# Shaping a minibinder against a sigma-70 factor

The starting design was a helical minibinder of 75 residues, modelled against an RNA polymerase sigma-70 factor from Acidithiobacillus.

Target sequence: MLFRDLHTRGYRMALLDLRDSALAWDVVQETSEALLRHYAQHPVAELVPLFYSILRNRIRDQQRRFRLEKFLGPWRDQAEGMESDLEGAVDPSAGPEARASGQELGAHIEWALAQLPVRQREAFLLREWEQLSVEETALAMACSPGSVKVHHFRALRKLRSLLADRFEEGL

Starting binder: SEEEDDKDKKEIKVLSKEYEKLLKEALSDPKVVSNEQFQLYITVLNAIVSPDSDDYKNNVIKYKFAIDVFKARLQ

The two are predicted to dock like this:
Amino acid sequence: MLFRDLHTRGYRMALLDLRDSALAWDVVQETSEALLRHYAQHPVAELVPLFYSILRNRIRDQQRRFRLEKFLGPWRDQAEGMESDLEGAVDPSAGPEARASGQELGAHIEWALAQLPVRQREAFLLREWEQLSVEETALAMACSPGSVKVHHFRALRKLRSLLADRFEEGL
Amino acid sequence: SEEEDDKDKKEIKVLSKEYEKLLKEALSDPKVVSNEQFQLYITVLNAIVSPDSDDYKNNVIKYKFAIDVFKARLQ
């Protein structure tokens, strides 16, 4: 149960950064394999932050490879031509007004998260979304607990500023 | 504690194959993706509602409505 939840949360974190479900899945699988291969003898309390440390490093590797492929990739893709039209899925679970309002607010939240410097976003997600302790987050981020507290505090301030201004104008 | 540690490590091994299937199913299911997104949005809004803000009461009212909208979309 505990490690099933860890993989689910790890996948969500990877998806936020990579925005590619197949890559996020691959990164989580590779992280789990590396954790078992290299750290099986560690106490379980250390395995959670080590999972996120490995995960973060692999996400960075994928982002570096993605930037290189984007730089070179248009030249390869020219040979394959254009894809046919794809029909978008309609979300049947939301009403028109509620869906439209939620989608706009959700987009603003995602935009605000994207404005955070990477370490502030990481500290926020690990502390608030993944519910890691300051010490666990420090281990995952390879920084001091004091740095985690600063990154987390600054993330909250910036998110408040970015979202409060929007809400005040729109409401 | 050591018994729980062994159980957790065994679950990681078992879950690597089962997890591959679950993640592929999640890739095909927009409801799973939507629930994770709404949980993240709720987390952000709850985190920025802070009593140390000058506009705390006003922000609580605005964000509570938005939080309730996102919670209604959870499945």

The binder's third helix lay across a hydrophobic patch formed by target Ile109, Leu113, Phe124 and Trp129, bordered by the charged Glu110, Glu128 and Arg160. Its fourth helix reached target Leu105, Ile109 and Phe167. All structures and binding outcomes described here were computed rather than measured.

Each mutant was made from the best design so far, the incumbent, and compared with it.

## Along the third helix

The first mutant changed binder Glu36, which rested against target Arg12, to Lys. It came out behind in the prediction, with no reliable bound structure. A positive charge beside the arginine was probably unfavorable.

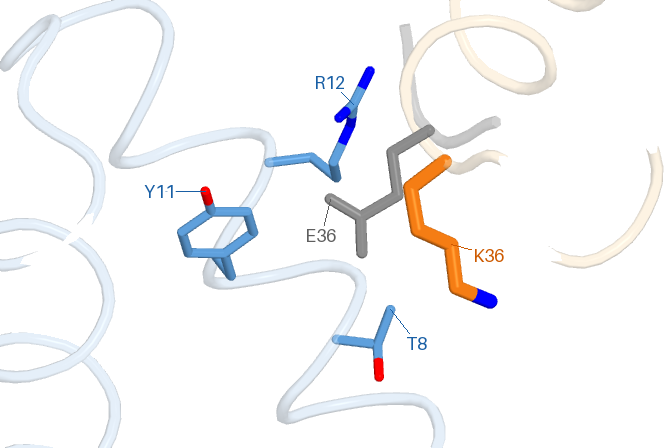
Glu36 to Lys near target Thr8, Tyr11 and Arg12, with the old side chain gray, the new one orange and target residues blue. Only one of the repeated predictions is pictured each time, with dashes for its possible hydrogen bonds; the discussion ignores those that don't recur across predictions.

Next, binder Asp5 was changed to Thr and Ala47 to Leu. Asp5 had no lasting target contact, whereas Ala47 sat against target Phe124 and Glu128. This mutant was expected to be a much weaker binder and could not be placed with confidence. Leucine may have been too large for the site, though its effect was not isolated.

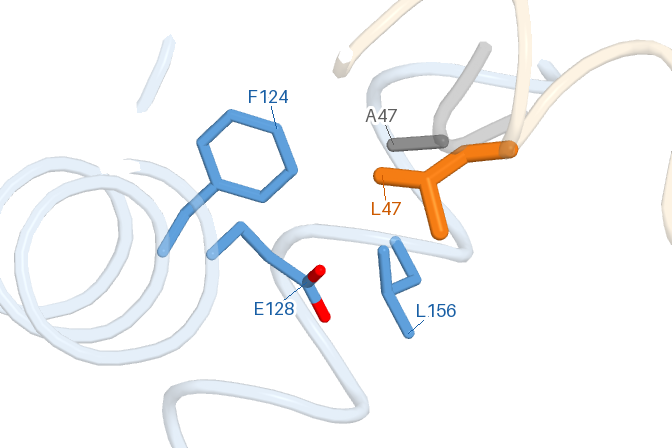
Ala47 to Leu beside target Phe124, Glu128 and Leu156.

Binder Gln39 to Asn was paired with Tyr41 to Lys. Gln39 grazed target Trp129, while Tyr41 covered target Gly106, Ile109 and Glu110 and hydrogen-bonded to the glutamate. The prediction put the pair far behind and left its position uncertain. Loss of the ring's broad packing surface was the likelier cause.

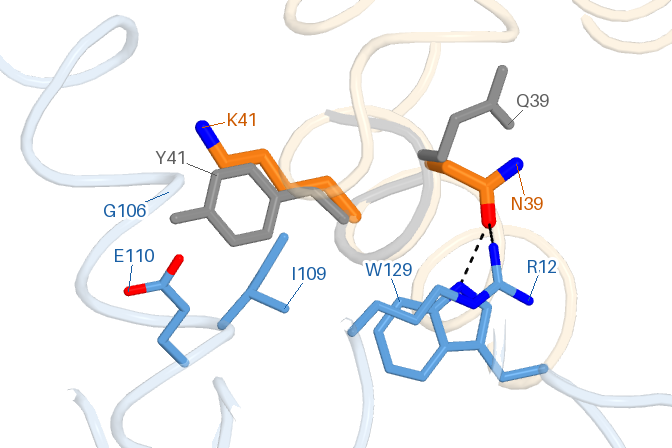
Tyr41 to Lys and Gln39 to Asn, with target Gly106, Ile109, Glu110 and Trp129.

Another mutant combined binder Asp8 to Leu, at a position without steady target contact, and Ala47 to Tyr, facing target Phe124 and Glu128. Much weaker binding was predicted, and no dependable complex emerged. Crowding at position 47 was again plausible.

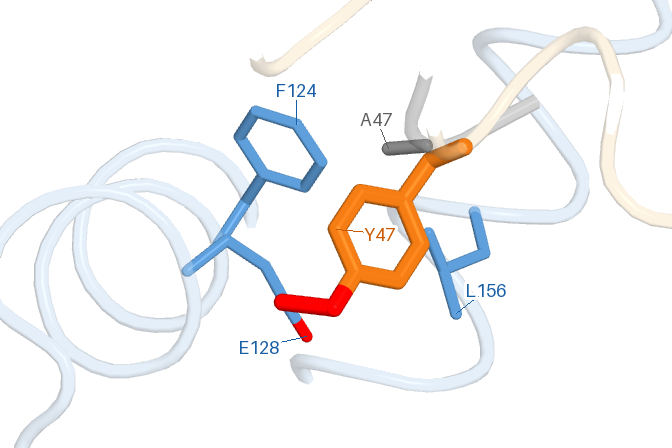
Ala47 to Tyr beside target Phe124, Glu128 and Leu156.

## Across the third and fourth helices

Binder Gln37, which lightly touched target Glu110, was changed to Arg, and Asn58, which had no steady partner, to Gln. The mutant came out ahead in the prediction and became the incumbent. The binder shifted: Arg37 formed a salt bridge with Glu110, Gln58 brushed target Ala164, and Leu40 left target Leu16. The new charge pair offered the simplest explanation, although neither change was tested alone.

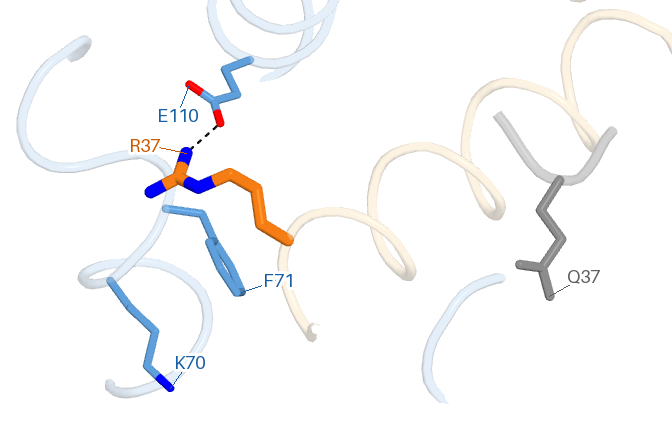
Gln37 to Arg near target Lys70, Phe71 and Glu110, with the old binder superimposed on the new pose.

On the binder's fourth helix, Asp68 to Ala accompanied Phe70 to Leu. Asp68 just reached target Leu105, and Phe70 no longer held the contacts with target Leu105 and Ile109 that it had at the start. This mutant was expected to be a stronger binder, and both changes were kept. Ala68 only skimmed target Leu105 and Phe167, and Leu70 made no steady contact, so local packing explained little. Elsewhere, binder Glu36 gained a salt bridge with target Arg67, and binder Phe65 settled against target Ile109.

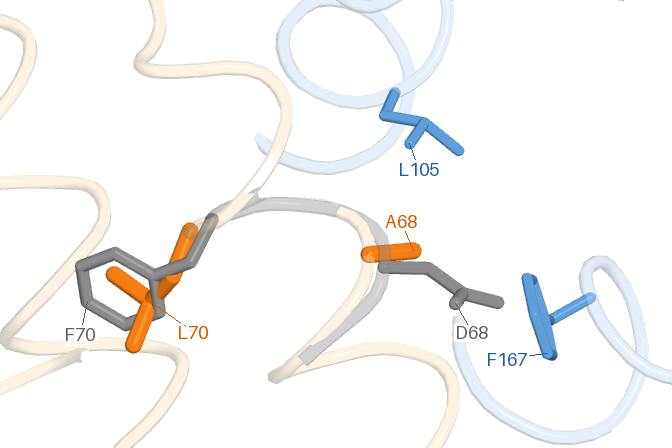
Asp68 to Ala and Phe70 to Leu, with target Leu105 and Phe167.

Binder Leu40 and Phe65 were then both changed to Val. Leu40 had contacted target Phe71, Leu113 and Trp129, and Phe65 had nestled among target Leu105, Ile109, Leu163 and Phe167. The mutant fell far behind in the prediction and had no trustworthy placement. The shorter valines probably left one or both hydrophobic sites underfilled.

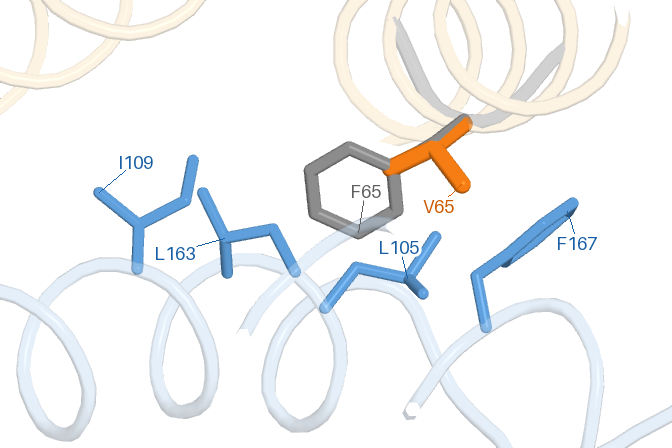
Phe65 to Val, superimposed on the earlier pose, with target Leu105, Ile109, Leu163 and Phe167.

Binder Tyr41 to Leu came with Pro51 to Asp. The tyrosine still lay over target Gly106, Ile109 and Glu110, while the loop proline grazed target Arg160. The result was expected to be a far weaker binder, and its bound arrangement was unresolved. Leucine could supply neither the ring nor its hydrogen bond, and removing proline may also have loosened the loop.

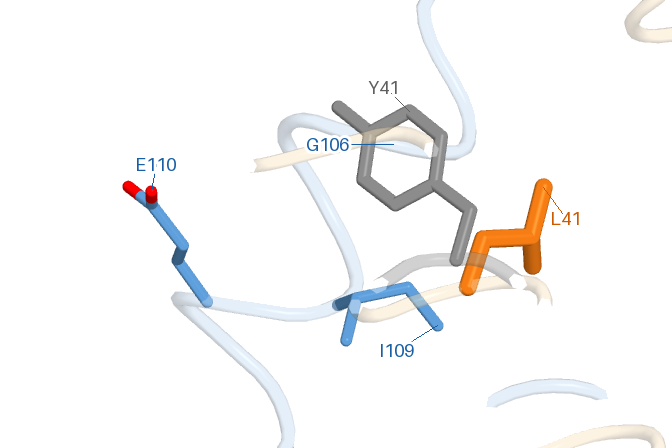
Tyr41 to Leu beside target Gly106, Ile109 and Glu110.

## Around target Arg160 and Ala164

A single change took binder Lys62 to Leu. The lysine had lain against target Arg160, bringing like charges together. This mutant came out far ahead in the prediction and became the incumbent. Leu62 packed against target Arg160, Leu163 and Ala164; binder Gln58 also reached Arg160, while binder Ile48 lost contact with Leu163. Leucine probably both relieved the repulsion and buried nonpolar surface, which even arginine offers along its stem.

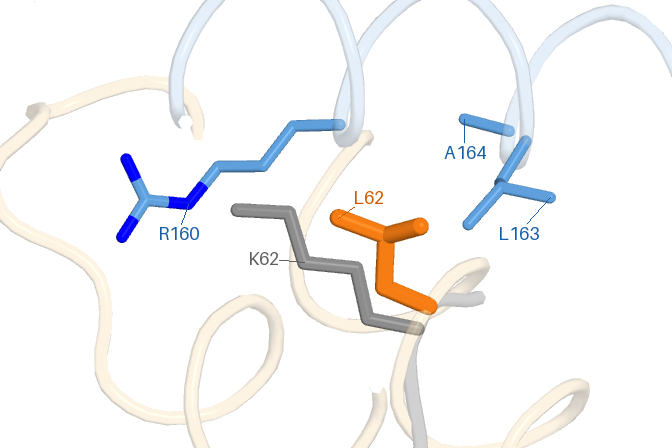
Lys62 to Leu among target Arg160, Leu163 and Ala164.

The following mutant changed binder Gln39, at the fringe of target Trp129, to Ile, and binder Ile61, against target Ala164 and Glu168, to Arg. Weaker binding was predicted. Ile39 remained marginal, and Arg61 touched Ala164 without pairing with Glu168. The binder moved, its Glu36 trading target Arg67 for Arg9 and its Arg37 approaching target Arg12. Lost packing and this meeting of like charges may both have contributed.

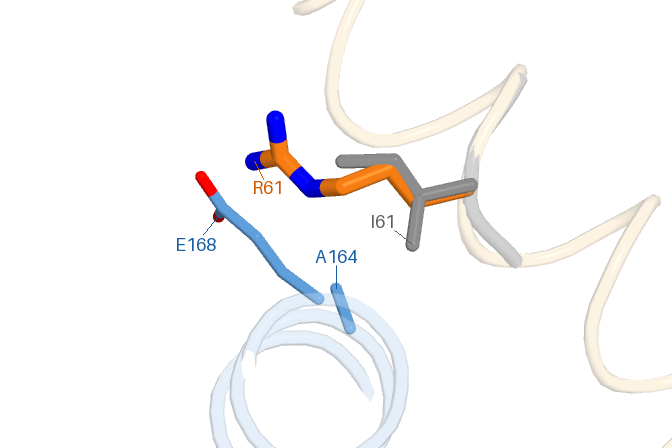
Ile61 to Arg near target Ala164 and Glu168, with the old binder superimposed on the new pose.

## Around target Glu110

Binder Tyr41, spanning target Gly106, Ile109 and Glu110, was now changed alone, to Thr. The prediction placed it behind the incumbent. Thr41 retained only the Ile109 contact and lost the hydrogen bond to Glu110. Like the lysine and leucine mutants, it suggested that the site suited a broad ring tipped with a hydroxyl.

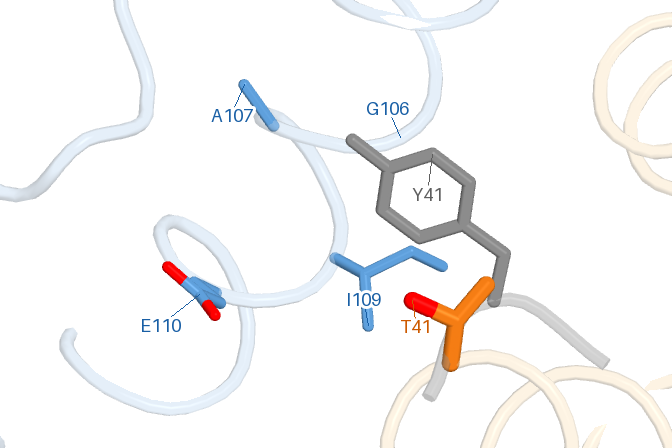
Tyr41 to Thr with target Gly106, Ala107, Ile109 and Glu110.

Binder Arg37 to Glu was combined with Pro51 to Val. Arg37 had leaned on target Phe71 and paired with Glu110; Pro51 had only brushed target Arg160. This mutant was expected to be a weaker binder. Val51 packed against target Leu156 and Arg160, but Glu37 set a negative charge beside Glu110. Turning attraction into repulsion probably outweighed the added loop contacts.

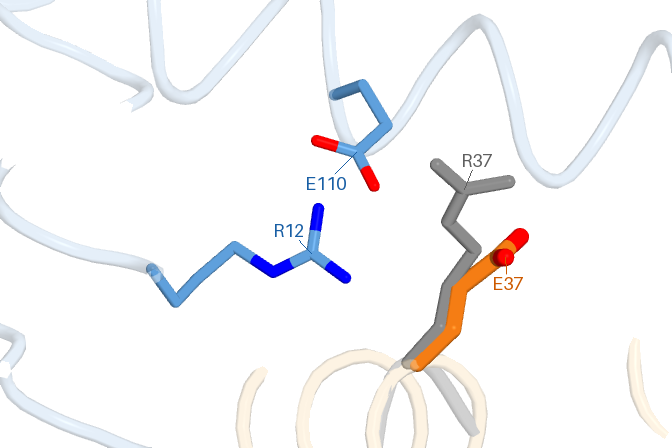
Arg37 to Glu near target Arg12 and Glu110, with the old binder superimposed on the new pose.

## The hydrophobic patch

Binder Leu40, against target Leu113 and Trp129, was changed to Phe, together with Ala47 to Val. The alanine had touched target Phe124 and made a backbone hydrogen bond to target Arg160. The pair came out behind in the prediction. Phe40 additionally reached target Arg12 and Leu125, and Val47 reached target Glu128 and Leu156, but binder Thr43 lost Glu128 and binder Glu36 lost its salt bridge to target Arg67. The extra bulk apparently disturbed neighboring interactions.

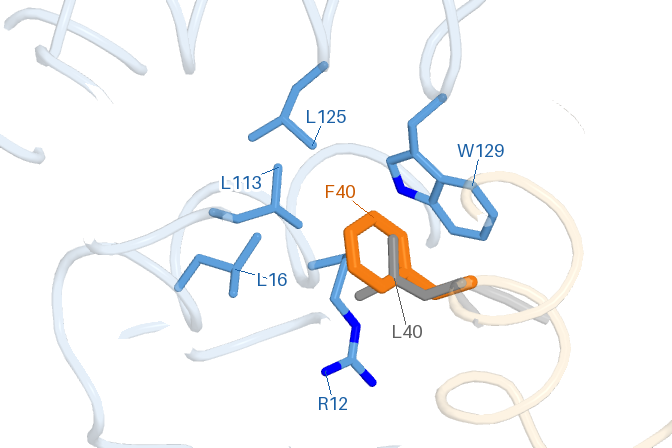
Leu40 to Phe among target Arg12, Leu113, Leu125 and Trp129, with the old binder superimposed on the new pose.

Binder Val44 and Val69 were each changed to Tyr. Val44 had fitted among target Ile109, Leu113 and Phe124, and Val69 against target Leu105 and Ile109. The mutant trailed far behind in the prediction. Tyr44 extended to target Leu159 and Leu163, whereas Tyr69 lost Ile109. Either ring may have been too bulky, or too polar at its tip, for a site that accommodated valine.

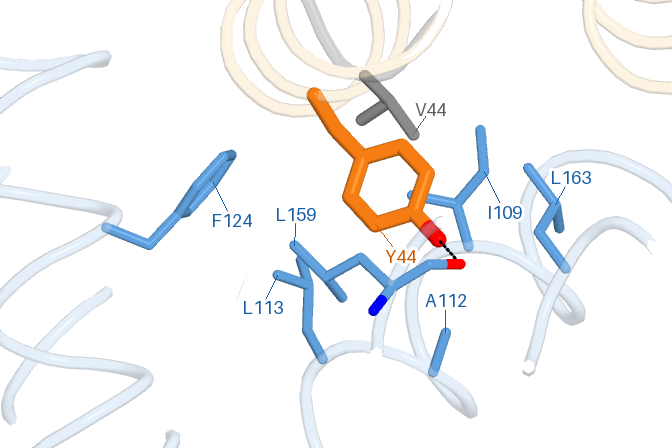
Val44 to Tyr among target Ile109, Leu113, Phe124, Leu159 and Leu163.

Binder Val69 to Tyr was also paired with Lys64 to Phe. Val69 lay against target Leu105 and Ile109, while Lys64 made glancing contact with target Phe167. Predicted binding was much weaker, with no convincing placement. The shared tyrosine cast suspicion on position 69, although it was never tested alone.

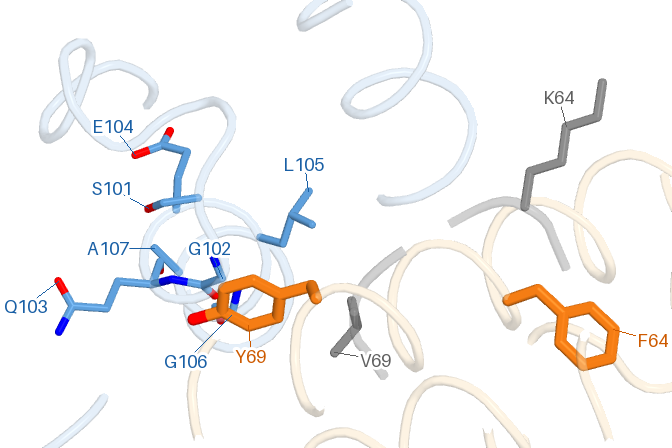
Val69 to Tyr and Lys64 to Phe, superimposed on the earlier pose, with target Ser101 through Ala107.

## The whole interface

The best design was the Lys62 to Leu mutant, which also carried Gln37 to Arg, Asn58 to Gln, Asp68 to Ala and Phe70 to Leu. It was expected to be a far stronger binder than the start, and its interface was modelled with confidence.

Final binder: SEEEDDKDKKEIKVLSKEYEKLLKEALSDPKVVSNERFQLYITVLNAIVSPDSDDYKQNVILYKFAIAVLKARLQ

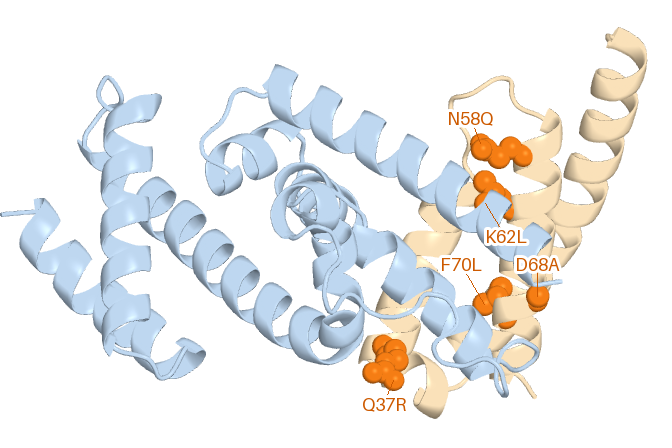
The final complex, with the target pale blue, the binder pale orange and side chains that differ from the start as orange spheres.

The predictions favored a closely fitted hydrophobic face, with binder Leu40, Val44, Phe65 and Val69 covering the target surface around Leu105, Ile109, Leu113, Phe124 and Trp129. Single changes gave the clearest support to tyrosine at binder position 41, leucine at 62 and glutamate over lysine at 36. Paired changes suggested a positive side chain at 37, facing target Glu110, a small one at 47 and a nonpolar one at 61.

They disfavored like charges near target Glu110 or Arg160, and mutants that shortened binder positions 40 and 65 or enlarged 44, 47 and 69. Side chains matched to their sites in size and charge fared better in the predictions than those that simply touched more of the target.